The binder covered a patch near the N-terminus of a sugar O-acetyltransferase from Cupriavidus taiwanensis, where a short helix and several strands presented hydrophobic side chains, open backbone edges and a scattering of arginines.

Target sequence: MRVLRRAFPGIAKRVSIAAPIHIDQRGNLSIGSESFLNTDCVILNGAQVSIGANVLVGPGVVFAADGHHIDPLERAADPSAKSKPITIEDNVWIGARAVICPGVTIGANSVIGAGSIVTRDVPPGVLAAGNPCVVKRSVSANQENWTGADGLKRAA

Starting 64-residue minibinder: MILNHTVEQLAPDRVRVRIELVDDNGNVEAETVEVDGMSPDDDPVIVFGEDDDDDGVVVKKRRV

All structures and binding effects here were computed, and none was tested experimentally. Each variant was built on the best design so far and compared with it.

## Variant 1: positions 4 and 64

The binder bearing Asn4→Thr/Val64→Ile was predicted to outperform the starting design, and both swaps were kept. Position 4, in the first strand, only grazed target Ala19 and Pro20 before and after, while position 64 made no lasting contact. Threonine suits strands, but the contacts did not explain the gain.

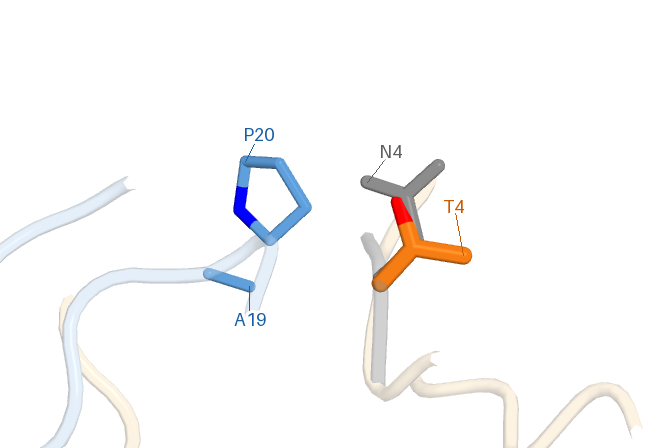
Asn4→Thr beside target Ala19 and Pro20, with the old side chain gray, the new one orange and target residues blue. The close-ups each come from a single predicted structure, whose polar contacts are dashed; the description keeps to bonds found in a majority of the models.

## Variant 2: position 50

Glu50→Asp seemed, in the model, to leave complex formation unaffected and was not kept. This loop glutamate had only brushed target Arg14, so the shorter aspartate probably gave up little by losing touch.

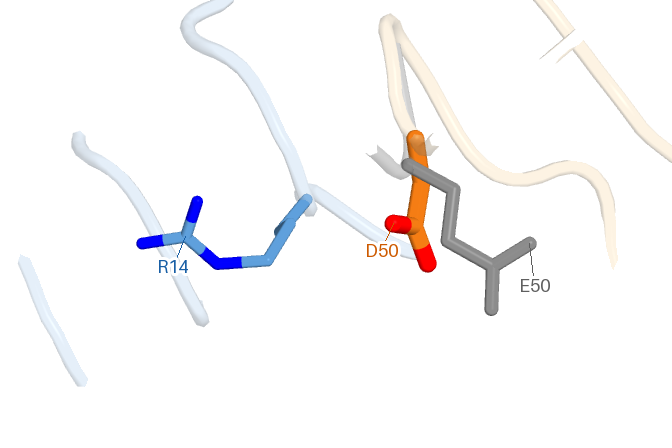
Glu50→Asp with target Arg14.

## Variant 3: position 62

Arg62→Lys made predicted binding no different and was set aside. Both long, positive side chains hydrogen-bonded from the binder's tail to target Asn38, so either donor apparently served.

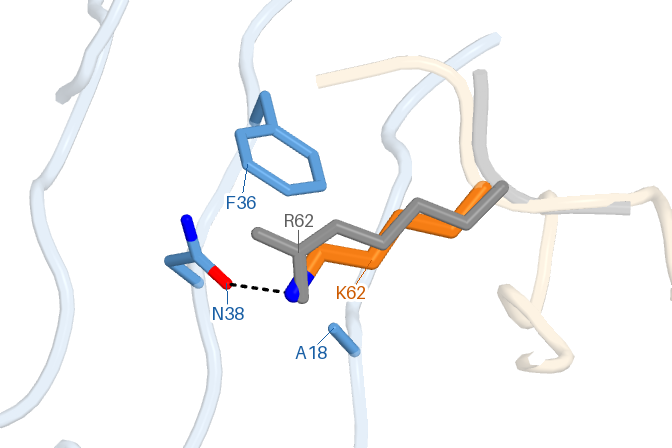
Arg62→Lys with target Ala18, Phe36 and Asn38.

## Variant 4: positions 21 and 31

With Leu21→Thr/Glu31→Ala in place, the binder was predicted to bind far worse. Leu21, in the second strand, had rested against target Leu4 and Phe8, whereas threonine scarcely reached Leu4. Alanine touched target Met1 but could not replace the glutamate's hydrogen bonds to the backbone of target Val3 and Leu4. Binder Glu29 also lost its salt bridge to target Arg26. Either swap could have been responsible.

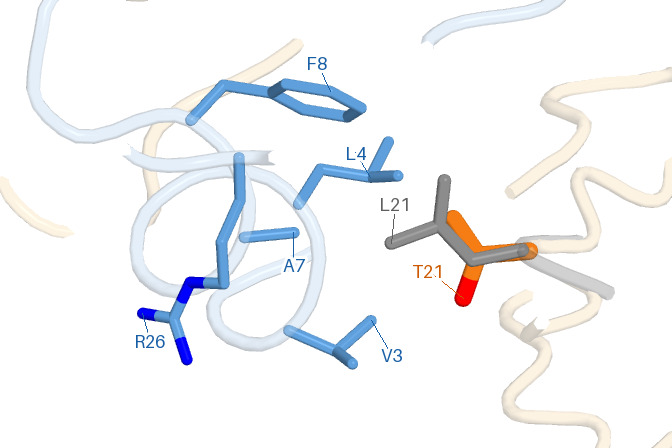
Leu21→Thr with target Val3, Leu4, Ala7, Phe8 and Arg26.

## Variant 5: positions 2 and 39

Given Ile2→Thr/Ser39→Thr, the variant was expected to equal the best design so far, which stayed unchanged. Either residue at position 2 merely skimmed target Pro20, Ile21 and His22, and loop position 39 stayed off the interface.

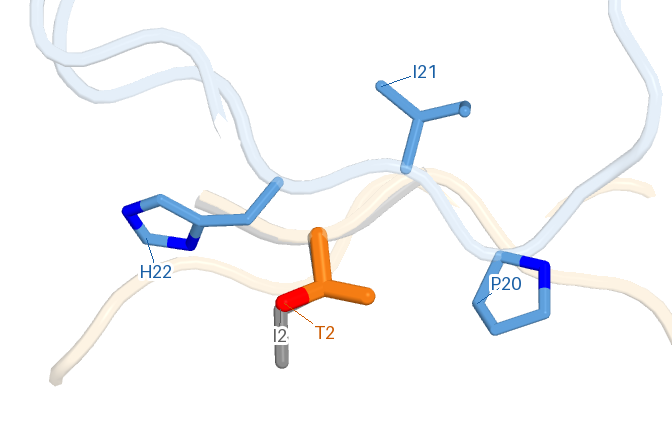
Ile2→Thr with target Pro20, Ile21 and His22.

## Variant 6: positions 1 and 63

The binder bearing Met1→Phe/Arg63→Gln underperformed in the prediction. Binder Met1 had nestled among target Phe8, Ile23, Gln25 and Arg26. Phenylalanine kept the backbone bond to Ile23 but packed only against Arg26, perhaps because a rigid ring could not follow methionine's flexible path. Position 63 made no steady contact either way.

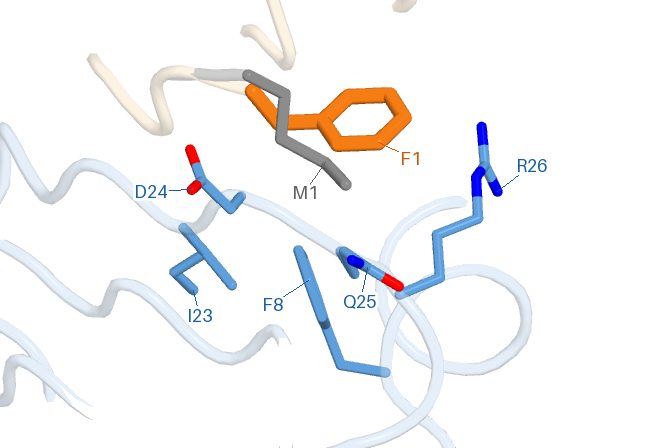
Met1→Phe with target Phe8, Ile23, Gln25 and Arg26.

## Variant 7: positions 1 and 29

Met1→Ser/Glu29→Tyr seemed to disfavor complex formation in the model. Serine hydrogen-bonded to target Arg26 but gave up methionine's packing. In the third strand, tyrosine lay against target Val3 without the glutamate's salt bridges to target Arg6 and Arg26. Both losses may have mattered.

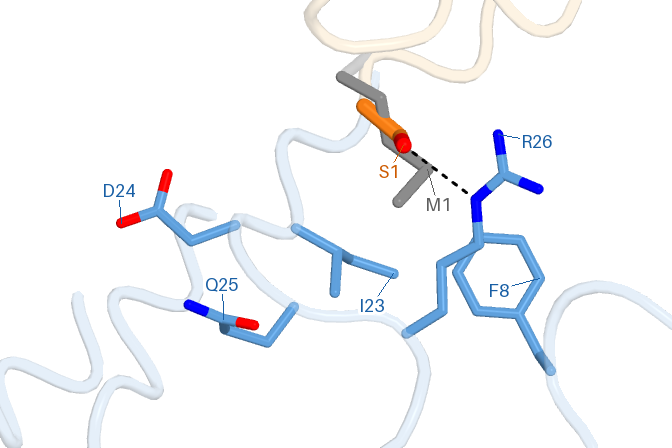
Met1→Ser with target Phe8, Ile23, Gln25 and Arg26.

## Variant 8: positions 54 and 62

Asp54→Pro/Arg62→Lys made predicted binding stronger, and both swaps were carried forward. Asp54 had made no steady contact, whereas the backbone of Pro54 hydrogen-bonded to target Arg5. Lys62 preserved the bond to target Asn38. Since the lysine alone had been neutral, proline was the likelier cause, possibly by stiffening its loop in a useful shape.

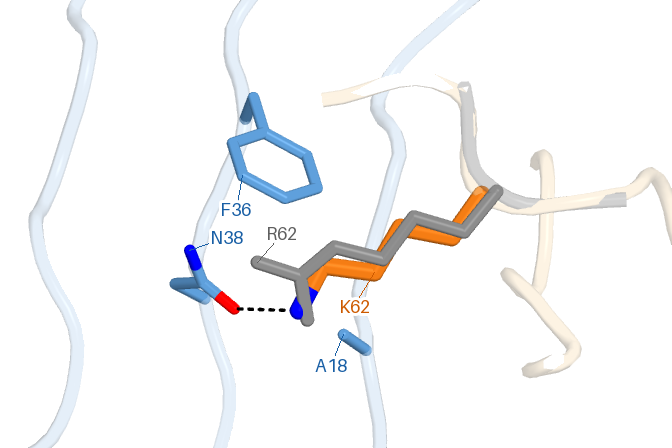
Arg62→Lys with target Ala18, Phe36 and Asn38.

## Variant 9: positions 1 and 29

With Met1→Gln/Glu29→Met, the modeled binder plausibly bound worse. Glutamine, similar in length to methionine but polar, engaged target Arg26 yet lost the packing against Phe8, Ile23 and Gln25. Met29 still touched target Val3 but had no charge to pair with Arg26.

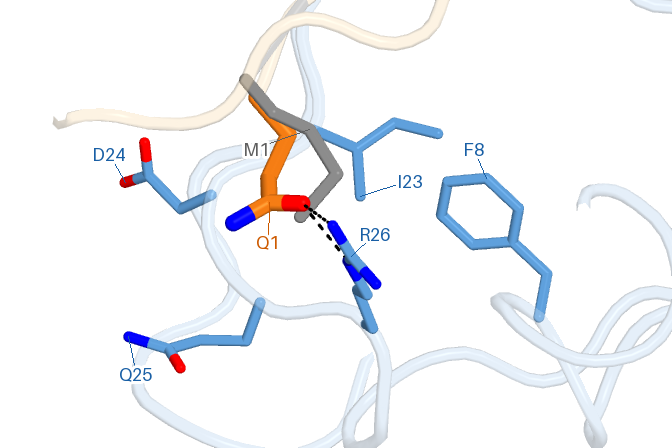
Met1→Gln with target Phe8, Ile23, Gln25 and Arg26.

## Variant 10: positions 21 and 48

Given Leu21→Ile/Phe48→Tyr, the variant was expected to fall short of the best design so far. Ile21 contacted target Val3 and Leu4 but no longer Phe8. Phe48, in the fourth strand, had sat among target Leu4, Ile11 and Ile17. Tyrosine gained a hydrogen bond to the backbone of target Arg5 but lost Ile17. The new bond apparently did not make up for the lost hydrophobic contacts.

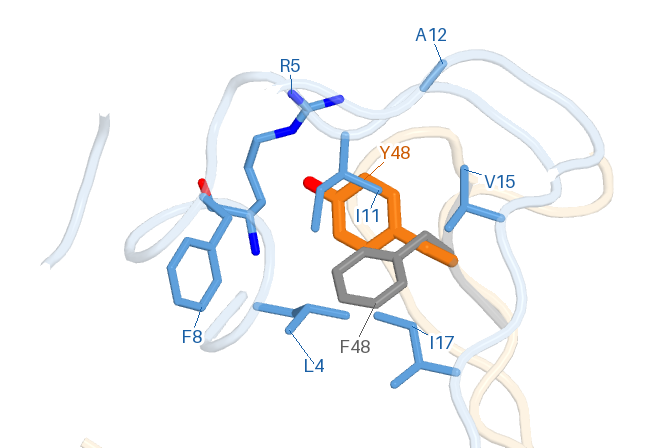
Phe48→Tyr with target Leu4, Arg5, Ile11 and Ile17.

## Variant 11: positions 29 and 54

The binder bearing Glu29→Trp/Pro54→Gln was predicted to underperform. Tryptophan kept the contact with target Val3 but forfeited the Arg26 salt bridge. Gln54 only brushed target Arg5 and Lys13, without the backbone hydrogen bond seen with proline.

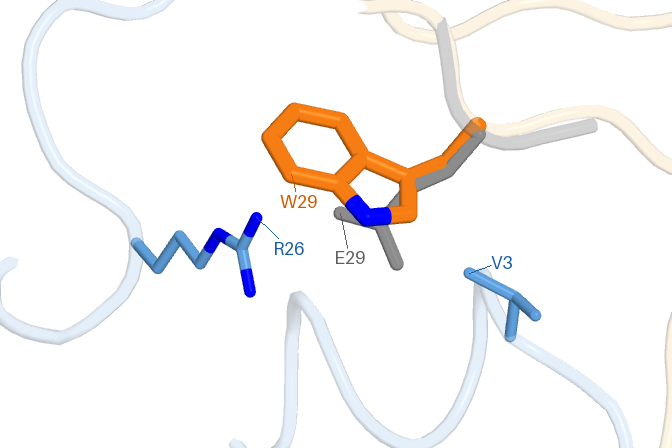
Glu29→Trp with target Val3 and Arg26.

## Variant 12: position 50

Glu50→Asp, now on the background with Pro54 and Lys62, seemed to favor complex formation in the model and was kept. Both acids only grazed target Arg14. Elsewhere, binder Val45 and Phe48 picked up target Phe36 and Phe8, respectively, and binder Leu3 shifted from target Ile17 to Ile21. The same swap had been neutral earlier, so its benefit may have depended on the nearby proline.

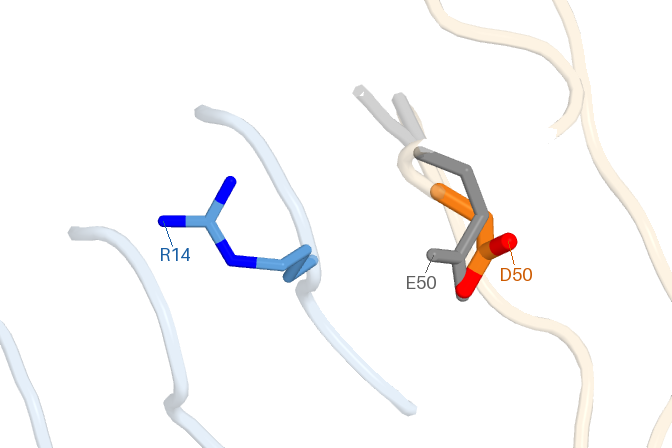
Glu50→Asp with target Arg14.

## Variant 13: positions 29 and 46

Glu29→Gln/Ile46→Phe made predicted binding much weaker. Glutamine reduced the salt bridge with target Arg26 to a neutral hydrogen bond. Phe46 kept the backbone pairing with target Ile17 and added contact with Ala19, but binder Met1 and Phe48 lost touch with target Ile23 and Phe8, respectively. The missing charge, the bulkier ring or both may have unsettled the fit.

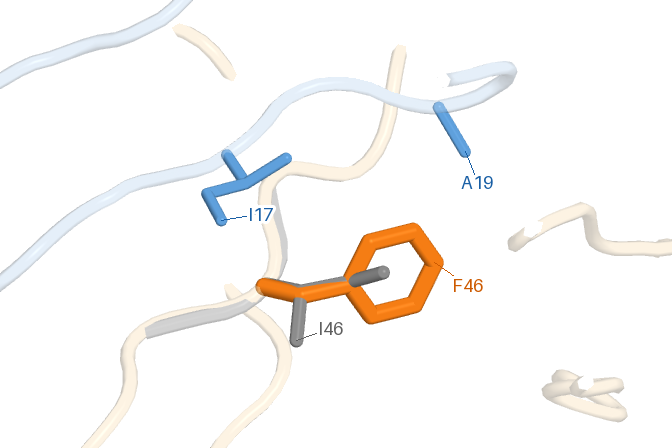
Ile46→Phe with target Ile17 and Ala19.

## Variant 14: positions 3 and 56

With Leu3→Phe/Gly56→Ile, the binder was predicted to bind far worse. Phe3 kept leucine's contacts with target Ile21 and also reached Leu4 and Ile17, while Ile56 met target Met1. However, binder Glu31, Val45 and Phe48 each lost packing. The ring may have crowded the interface, or the loop may have needed glycine's flexibility.

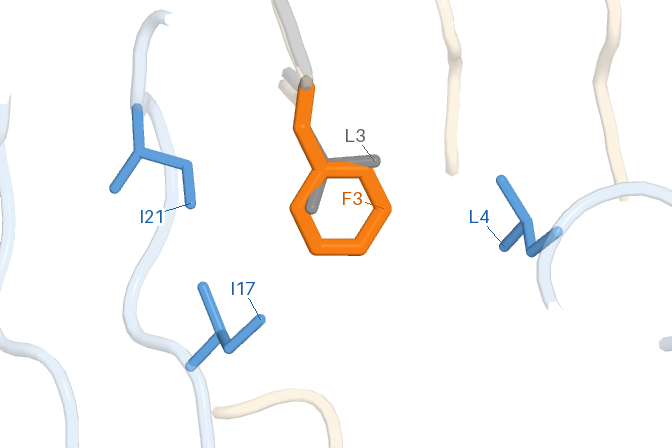
Leu3→Phe with target Leu4, Ile17 and Ile21.

## Variant 15: positions 3 and 62

Given Leu3→Ala/Lys62→Trp, the variant was expected to fall far short of the best design so far. Alanine hardly reached target Ile21, and the backbone pairing there disappeared. Trp62 lay against target Phe36 and Asn38 but lost lysine's hydrogen bond. An underfilled hydrophobic site was a plausible, though not isolated, cause.

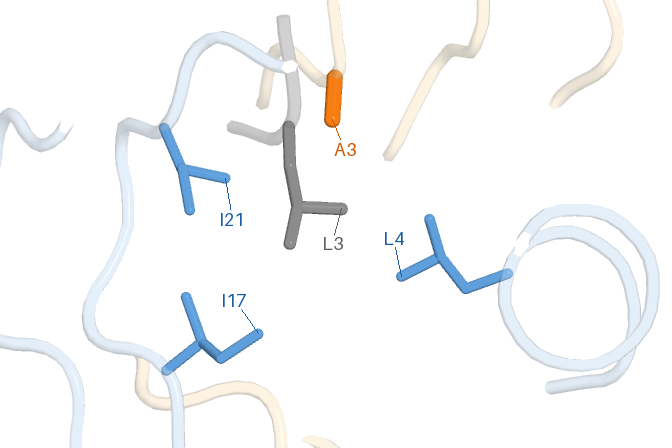
Leu3→Ala with target Leu4, Ile17 and Ile21.

## Variant 16: positions 1 and 31

The binder bearing Met1→Ile/Glu31→Gly underperformed in the prediction. Isoleucine, though hydrophobic, packed only against target Arg26 and missed Phe8, Ile23 and Gln25, suggesting that shape mattered here too. Glycine removed the carboxylate that had bonded to the backbone of target Val3 and Leu4 at the start of the helix.

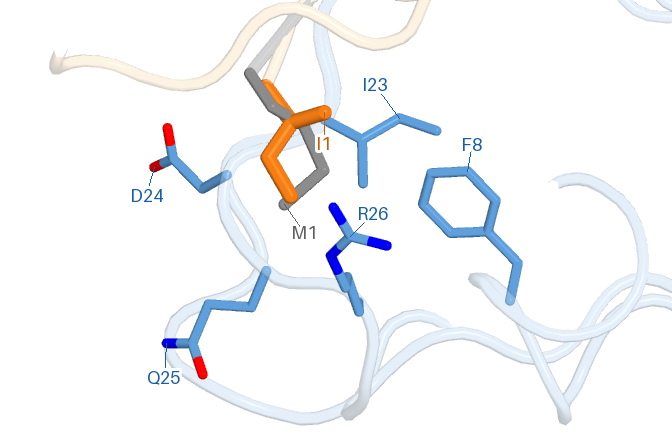
Met1→Ile with target Phe8, Ile23, Gln25 and Arg26.

## Variant 17: positions 21 and 55

Leu21→Trp/Asp55→Trp seemed to disfavor complex formation strongly in the model. Trp21 contacted target Val3 and Leu4 instead of Phe8, while loop position 55 still only skimmed target Arg2 and Arg5. Binder Met1 lost packing and Glu29 lost its salt bridge, consistent with a large ring displacing its neighbors.

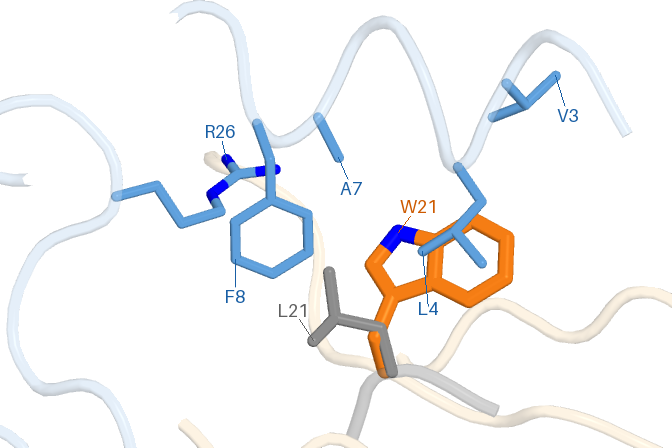
Leu21→Trp with target Val3, Leu4, Phe8 and Arg26.

## Variant 18: positions 19 and 44

Ile19→Val/Pro44→Leu made predicted binding stronger, and both swaps were kept. The smaller Val19 still met target Leu4, and position 44 still only grazed target Ala18. Binder Leu3 and Val45 gained packing against target Ile17, and Glu31 formed a salt bridge with target Arg2, although Phe48 lost target Phe8. Trimming position 19 or freeing the fourth strand of proline may have let the binder settle closer.

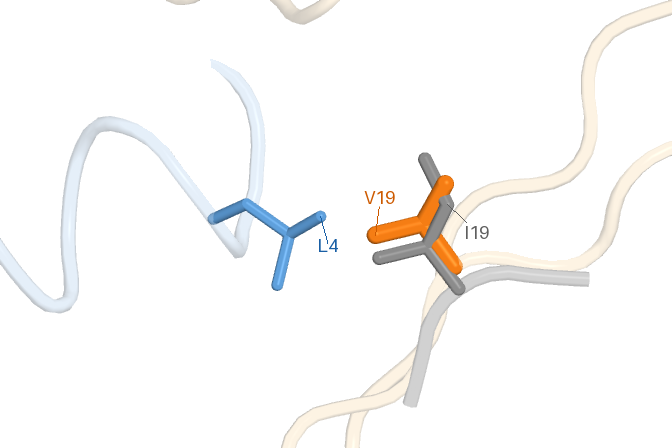
Ile19→Val with target Leu4.

## What the predictions favored

Variant 18 was the best overall, predicted to bind far better than the start, with a confidently modeled interface. It carried Asn4→Thr/Ile19→Val/Pro44→Leu/Glu50→Asp/Asp54→Pro/Arg62→Lys/Val64→Ile.

Final sequence: MILTHTVEQLAPDRVRVRVELVDDNGNVEAETVEVDGMSPDDDLVIVFGDDDDPDGVVVKKKRI

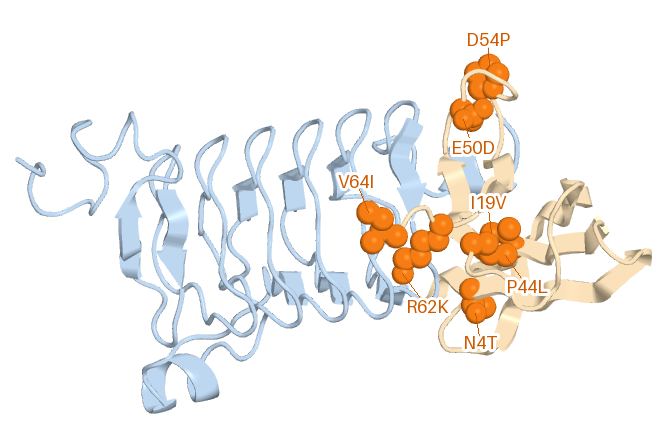
The final complex, with the target pale blue, the binder pale orange and side chains that differ from the start as orange spheres.

The predictions favored a binder whose first and fourth strands paired with the target's backbone around a closely fitted hydrophobic center. That meant flexible methionine at binder position 1 and leucine at 21 against target Phe8, leucine at 3 against target Ile17 and Ile21, valine at 19 against target Leu4, and phenylalanine at 48 among target Leu4, Ile11 and Ile17.

At the rim, they favored acids: binder Glu29 for target Arg26, Glu31 for the start of the target helix, and Asp51 and Asp53 for target Arg14 and Arg2, respectively. Proline suited position 54, and either lysine or arginine served at 62.

Most swaps came in pairs, so individual blame remained uncertain. Still, the predictions argued against replacing binder Met1, removing the charge at 29 or 31, shrinking or enlarging the leucines at 3 and 21, and adding aromatic bulk just to gain contacts.